# Designing a nanobody against a Flavobacteriales cation transporter

An arginine with a long, positively charged side chain sits in a surface loop of this target, among glycines and small hydrophobic residues. The target is a cation transporter from a Flavobacteriales bacterium, possibly just one domain of it, and the binder is a 122-residue nanobody.

Target sequence: MSTPGNDTASTVTYRFATTGITCAGCANRAGSILSGLRGVISARVDHVTNTAEIKVVRDMLTFDDLLAALRPAGYGLVREAA

Starting nanobody: QVQLQESGGGLVQAGGSLRLSCAVSGSSGRIFNMGWYRQAPGKQREFVASINENGIPNYRDSVKGRFTISRDNAKNTVYLQMNSLKPEDTAVYYCNALELSYEDEDTVYIYWGQGTQVTVSS

The predicted pose of the binder on its target:
Amino acid sequence: MSTPGNDTASTVTYRFATTGITCAGCANRAGSILSGLRGVISARVDHVTNTAEIKVVRDMLTFDDLLAALRPAGYGLVREAA
Amino acid sequence: QVQLQESGGGLVQAGGSLRLSCAVSGSSGRIFNMGWYRQAPGKQREFVASINENGIPNYRDSVKGRFTISRDNAKNTVYLQMNSLKPEDTAVYYCNALELSYEDEDTVYIYWGQGTQVTVSS
């Protein structure tokens, strides 16, 4: 039985290279920033491998939204090559 | 079935404060994000604030420092404290919740409240 106003969406997991994230504290901060964005289910940032894995609601955020959230802290993301 | 019940809207003079509440019932999955959106007449619905299950908030820039979102897990309720209100904050405010399905973990259910009117007069 559905409720009024009920919609559905799928999830997607993005994997990015990171820039400017060089310590565990920086990685924790970046993960917290990303996890706080609307539609993010989980975010993991690894400063050793310089990677970020972000599970989000499909189409709720753009890559530019992710960059903008991290930019004030001096952190960045790069799309991986295909 | 998840149901959202908003309260706390009303008429207030500029510079005043209001606190919105949104109670959640009927969840059978993981509510990983809750928040508030608003819509003024003739405009698109816009994001105001959200809070994740760990209590980490996110705000639209125009409300940072004036609005505070918080969550009471014991009451399954999210709050939006709105201070230093301006006439441009006038809108219908909608509570929003995102639920991840435990069954397949790839489906997200998106719930909206009925809305509560906030009117800020000068």

All structures and binding outcomes here are computed predictions, and none has been measured. Residues are numbered sequentially along each chain, without an antibody numbering scheme.

In the starting model, the binder's CDR3 pairs backbone to backbone with a target strand at D7, A9 and T11. CDR1 and CDR2 cover the target's surface from S32 to I41, and the binder's framework residue F47 rests against the arginine, R38. Each mutant is made from, and compared with, the best design so far, called the current lead.

## P57K and I110Q

What happens with lysine at CDR2 position 57 and glutamine at CDR3 position 110?

Result: The pair is predicted to weaken binding. Binder position 57 has no lasting target contact with either side chain. Q110 keeps the backbone hydrogen bond to target D7 but loses isoleucine's packing there, and the binder's R30 and I56 let go of target I41 and S32, respectively. A polar amide may cover this spot less well, though the two mutations cannot be separated. The starting design remains the lead.

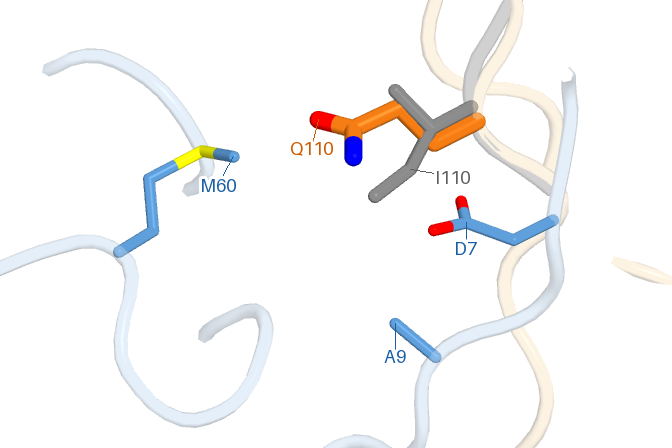
I110Q near target D7, A9 and M60, with the old side chain in gray, the new one in orange and target residues in blue. The close-ups each come from a single predicted structure, whose polar contacts are dashed; the text goes by what most predictions agree on, which may be fewer bonds.

## L98K and V108L

How does CDR3 respond to lysine at 98 and leucine at 108?

Result: The predicted loss is large, and the mutant is dropped. In the lead, L98 lies against target M60, while V108 pairs with the backbone of target A9 and touches V57. The mutant cannot be placed reliably on the target, so its contacts are unknown. A charge beside methionine or extra bulk in the paired strand could each be responsible.

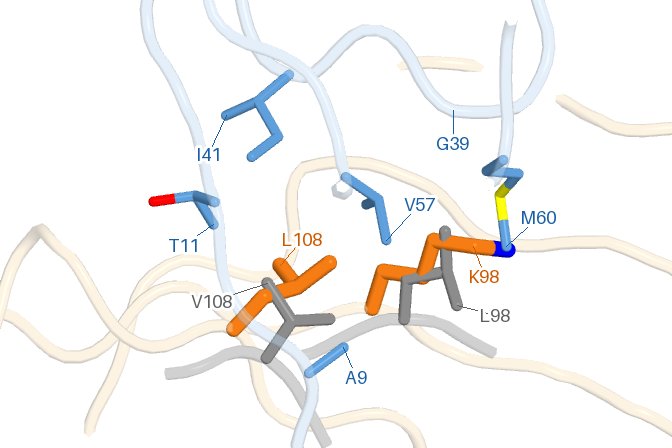
V108L and L98K with target A9, T11, G39, I41, V57 and M60.

## I56A and I110K

What follows from alanine at CDR2 position 56 and lysine at CDR3 position 110?

Result: Binding is predicted to weaken, so the lead stands. A56 no longer reaches target S32 and G36 on the helix. K110 keeps its contacts with target D7 and adds a salt bridge to D59, but the binder's F32 slips off target G39 and V40, and N58 leaves L37. The new charge pair apparently does not make up for the lost packing.

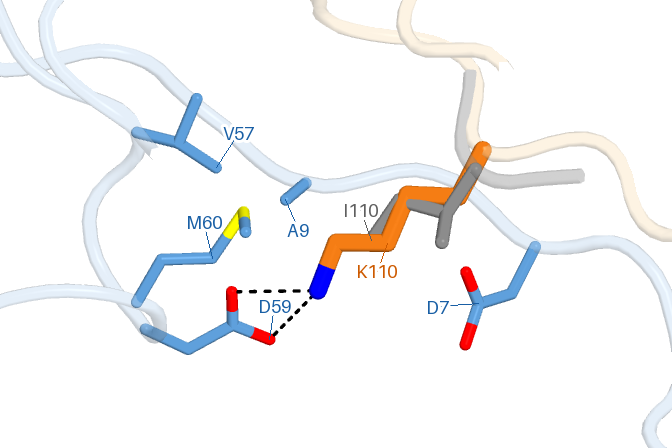
I110K with target D7, A9, V57, D59 and M60.

## S50E

What does glutamate do at CDR2 position 50?

Result: This mutation gives a predicted loss and is not kept. The binder's serine only grazes target G36 and R38, whereas glutamate forms a salt bridge with R38. Binder Y37 and N58 also gain hydrogen bonds, to target R38 and G36. However, binder F32 loses G39 and V40, and N58 loses L37. The charge is complementary, but fitting in this long side chain may disturb neighboring contacts.

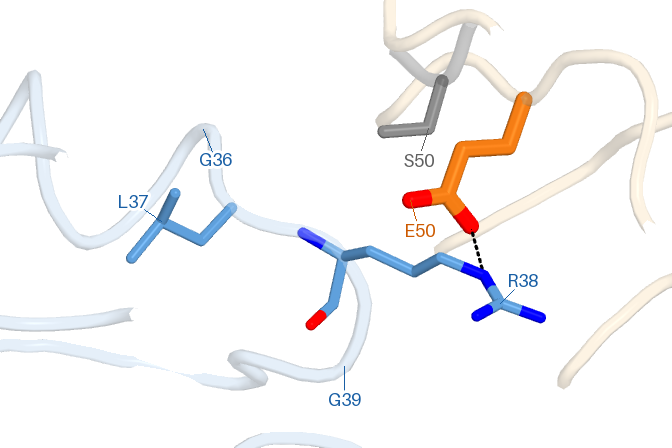
S50E beside target G36, L37, R38 and G39.

## E99M and S101D

What is the effect of methionine at 99 and aspartate at 101 in CDR3?

Result: Predicted binding is essentially unchanged. Neither binder position holds a steady contact with the target before or after, which probably explains the tolerance. The lead stays as it is.

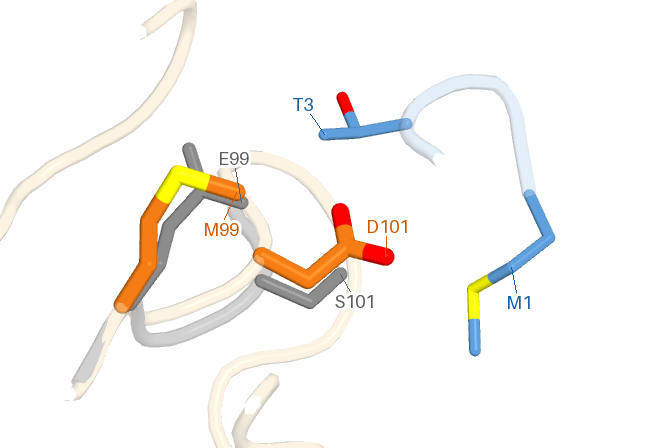
E99M and S101D with target M1 and T3.

## V108G

What happens when CDR3 position 108 has no side chain?

Result: Glycine is predicted to weaken binding sharply and is discarded. The model gives no dependable bound arrangement. Valine's branched side chain favors an extended strand and covers target V57. Glycine removes that cover and adds flexibility, which plausibly undermines the backbone pairing with target A9.

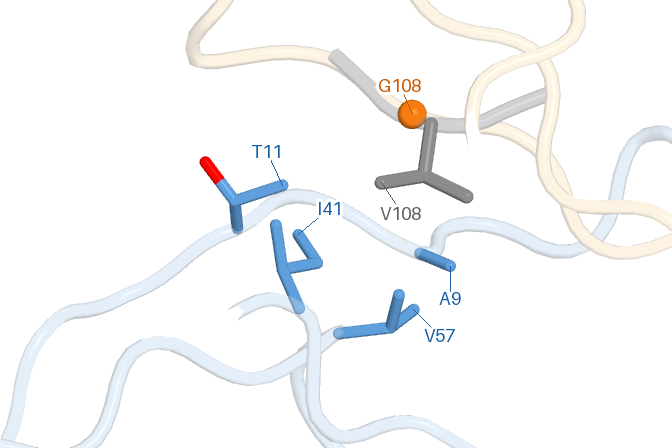
V108G with target A9, T11, I41 and V57.

## P57Y and N58D

How does CDR2 fare with tyrosine at 57 and aspartate at 58?

Result: The prediction is about level with the current lead, which is retained. Y57 just brushes target G36. D58 trades asparagine's packing against target L37 for glancing contact with G36, L37 and R38, and binder Y111 loses target N6. The new acid forms no salt bridge, so being near the arginine seems insufficient.

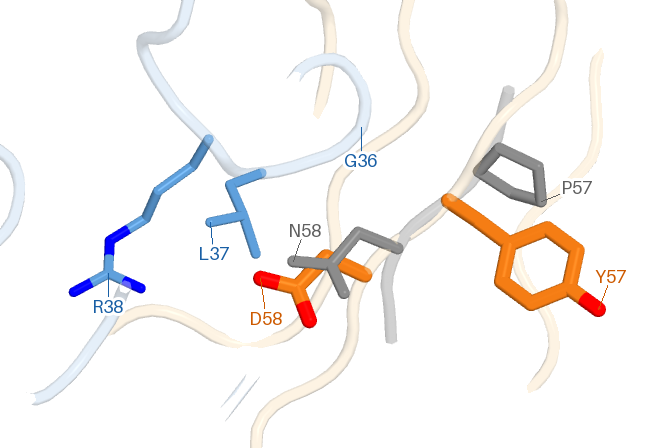
N58D and P57Y near target G36, L37 and R38.

## S50D and Y111N

What comes of aspartate at CDR2 position 50 with asparagine at CDR3 position 111?

Result: The combination is predicted to strengthen binding and becomes the current lead. D50 only skims target R38, and N111 has less contact with target N6 than tyrosine did. Elsewhere, binder Y37 hydrogen-bonds to R38, N58 bonds to the G36 backbone, and R45 meets target P4. Packing of binder F32, F47 and N58 against G39, R38 and L37, respectively, is lost.

A short acid may suit the arginine's surroundings, but these mixed changes do not clearly explain the gain, and neither mutation can be credited alone.

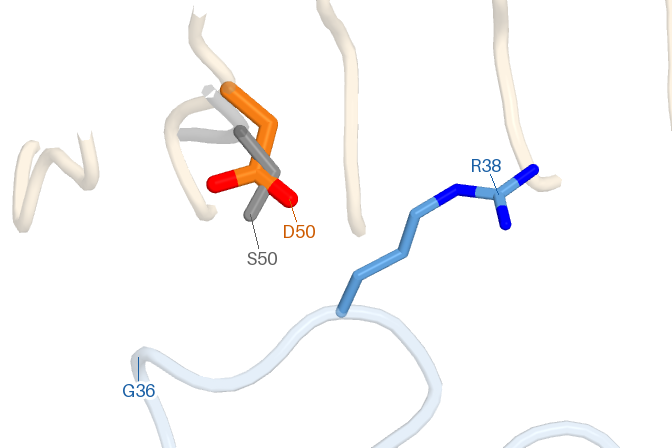
S50D beside target G36 and R38.

## F32Y and I110D

What do tyrosine at CDR1 position 32 and aspartate at CDR3 position 110 do together?

Result: They bring a large predicted loss and are not carried forward. In the lead, F32 lies against target V40, I41 and V57, and I110 against target D7 and M60. No trustworthy placement emerges for the mutant. Tyrosine may push a hydroxyl into a nonpolar patch, and aspartate may repel D7, but either explanation is conjecture.

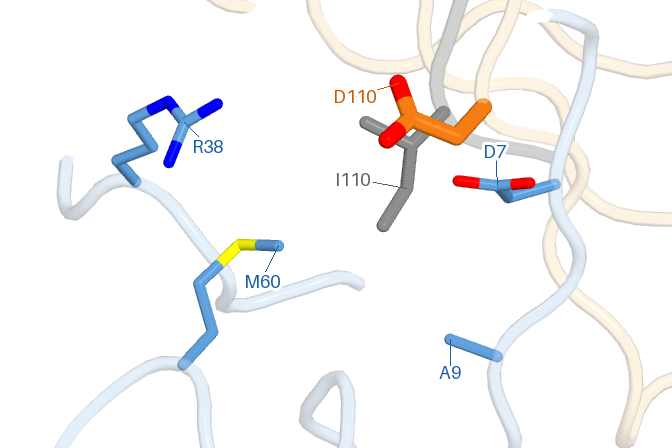
I110D with target D7, A9, R38 and M60.

## N58I

What changes with isoleucine at CDR2 position 58?

Result: This single mutation yields a predicted gain and joins the lead. Asparagine's hydrogen bond to the target G36 backbone gives way to packing against G36 and L37. Binder F32 regains target G39, N33 bonds to the G39 backbone, and D50 now forms a salt bridge with R38. A nonpolar side chain beside the leucine appears to seat the whole target loop better.

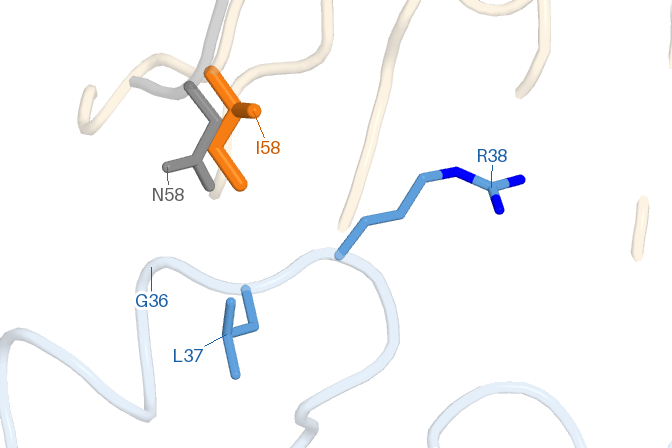
N58I with target G36, L37 and R38.

## R30W and V108L

What is the outcome of tryptophan at CDR1 position 30 with leucine at CDR3 position 108?

Result: Predicted binding falls steeply, and the lead is unchanged. The mutant's position on the target is too uncertain to read contacts from. Tryptophan replaces an arginine that hydrogen-bonds to the target I41 backbone, and leucine reshapes the side chain facing target V57. Both V108L mutants fare badly, which suggests a tight fit for valine, although each carries a second mutation.

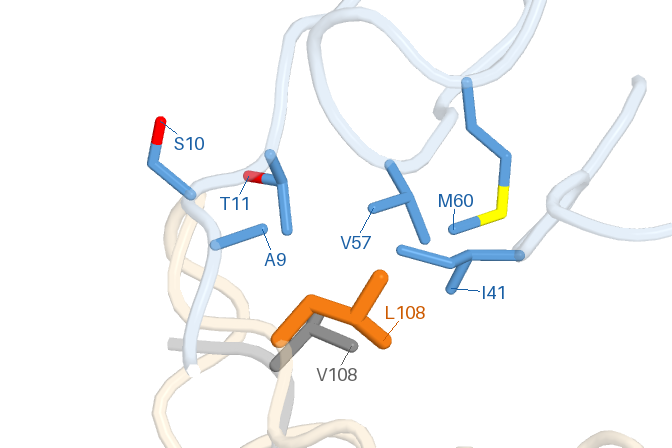
V108L, laid onto the earlier design's pose, with target A9, S10, T11, I41, V57 and M60.

## I110Y

How does an aromatic ring behave at CDR3 position 110?

Result: Tyrosine is predicted to weaken binding, so isoleucine stays. Y110 preserves the contacts with target D7 and spreads onto T8, A9 and M60. Meanwhile, the binder's framework residue Y94 loses its hydrogen bond to target S2 and its packing against T3 and P4. The ring may win local contact at the cost of displacing the target's N-terminal segment.

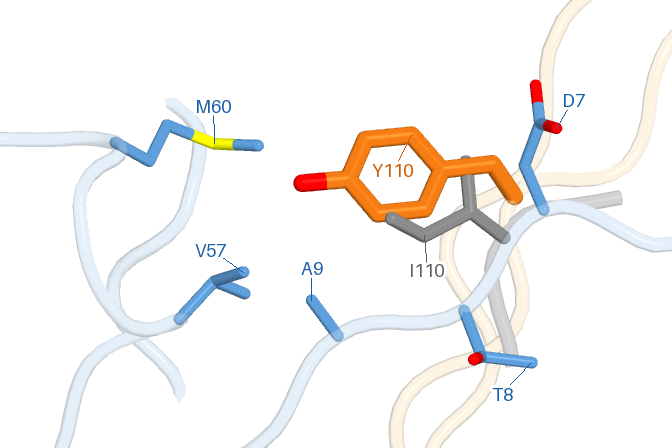
I110Y with target D7, T8, A9, V57 and M60.

## D50E

What does lengthening the acid at CDR2 position 50 by one carbon do?

Result: A large predicted loss follows, and aspartate is retained. Both acids lie against target R38 and form a salt bridge with it. With glutamate, binder W112 gains target G5, but F32 loses G39, and N33 loses both R38 and its bond to the G39 backbone. As with S50E, the longer acid seems to reach the arginine at the expense of CDR1's fit.

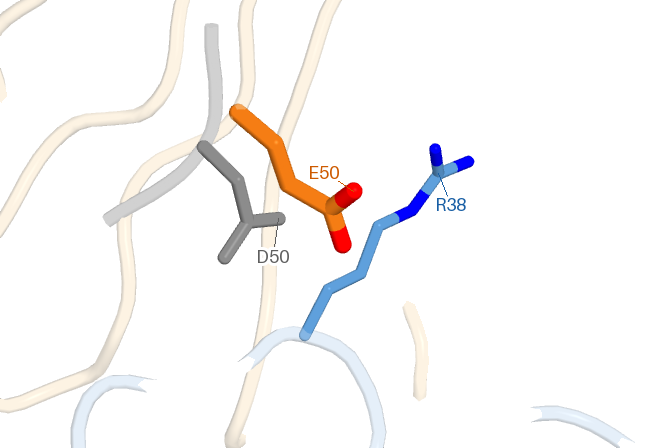
D50E beside target R38.

## D50E and E105G

How does glutamate at 50 fare alongside glycine at CDR3 position 105?

Result: This mutant is also predicted to bind far more weakly than the lead and is set aside. The salt bridge to target R38 persists, as does the hydrogen bond from binder position 105 to target K55, which uses the binder's backbone. Binder N33 again loses R38 and G39, and Y94 loses its bond to target S2. D50E alone gives a large predicted loss, so glycine's contribution is unclear.

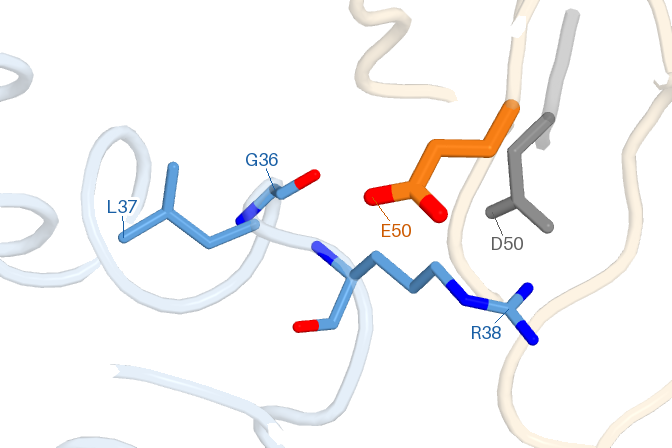
D50E with target G36, L37 and R38.

## S28D and N111L

What happens with aspartate at CDR1 position 28 and leucine at CDR3 position 111?

Result: Binding is predicted to strengthen, and both mutations enter the lead. Binder position 28 stays clear of steady target contact. L111 settles against target N6, which asparagine only grazed. That added packing is the likelier explanation, though an indirect or electrostatic effect of D28 cannot be excluded.

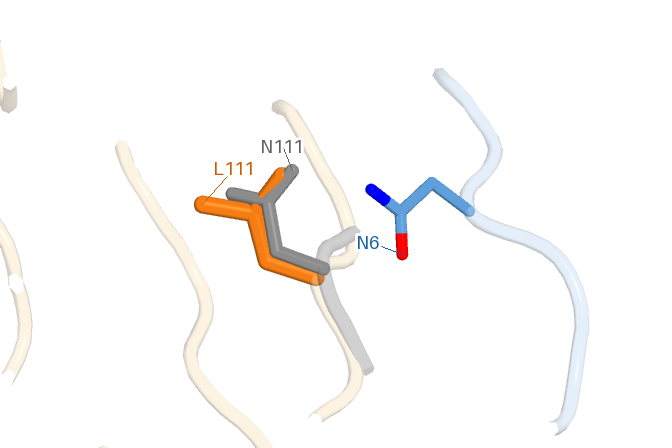
N111L beside target N6.

## F32M and D106V

What is the effect of methionine at CDR1 position 32 and valine at CDR3 position 106?

Result: The pair produces a large predicted loss and is not adopted. M32 touches only target I41, where phenylalanine also covers G39 and V57. V106 keeps the backbone pairing with target T11 but lacks aspartate's additional hydrogen bond to it. Binder R30 also loses packing against I41, and N33 its bond to G39. Losing the broad ring and losing the polar side chain could both matter.

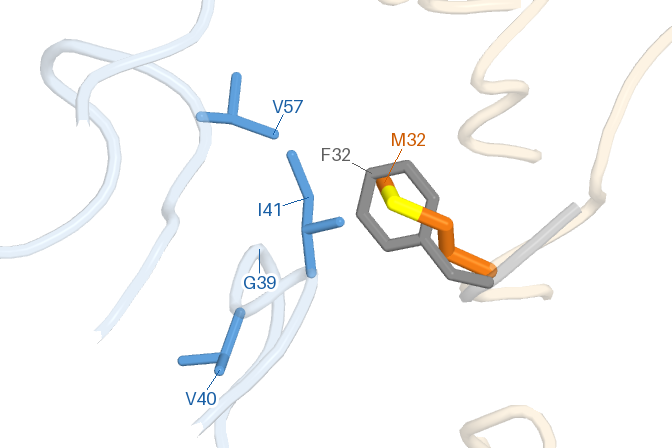
F32M with target G39, V40, I41 and V57.

## The final design

The best design carries S28D, S50D, N58I and Y111L. It is predicted to bind far more strongly than the starting nanobody, and its interface is modelled with confidence.

Final nanobody: QVQLQESGGGLVQAGGSLRLSCAVSGSDGRIFNMGWYRQAPGKQREFVADINENGIPIYRDSVKGRFTISRDNAKNTVYLQMNSLKPEDTAVYYCNALELSYEDEDTVYILWGQGTQVTVSS

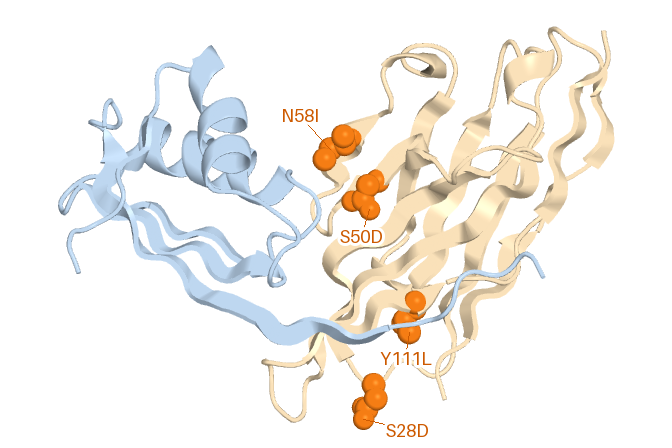
The final complex, with the target in pale blue, the binder in pale orange and side chains that differ from the start as orange spheres.

## What this target wants from a binder

Around target R38, the predictions favor a short acid at binder position 50, supported by N33, Y37 and N96. Glutamate is best avoided there, even though it forms the salt bridge. Next door, they favor isoleucine at 58 against target L37, with I56 kept over G36.

The best models also preserve CDR3's backbone pairing with target D7, A9 and T11, using aspartate at binder position 106, valine at 108 and isoleucine at 110. Glycine at 108 and tyrosine at 110 each weaken predicted binding on their own. Leucine at 108 and polar or charged residues at 110 are disfavored too, although they appear only in double mutants.

On similar paired evidence, the predictions favor keeping binder F32 over target G39, I41 and V57, R30 at I41 and L98 against M60, and placing leucine at 111 beside target N6. Binder positions 99 and 101 appear tolerant. Throughout, a new salt bridge or a broader contact tends not to improve predicted binding when it costs the fit of other residues.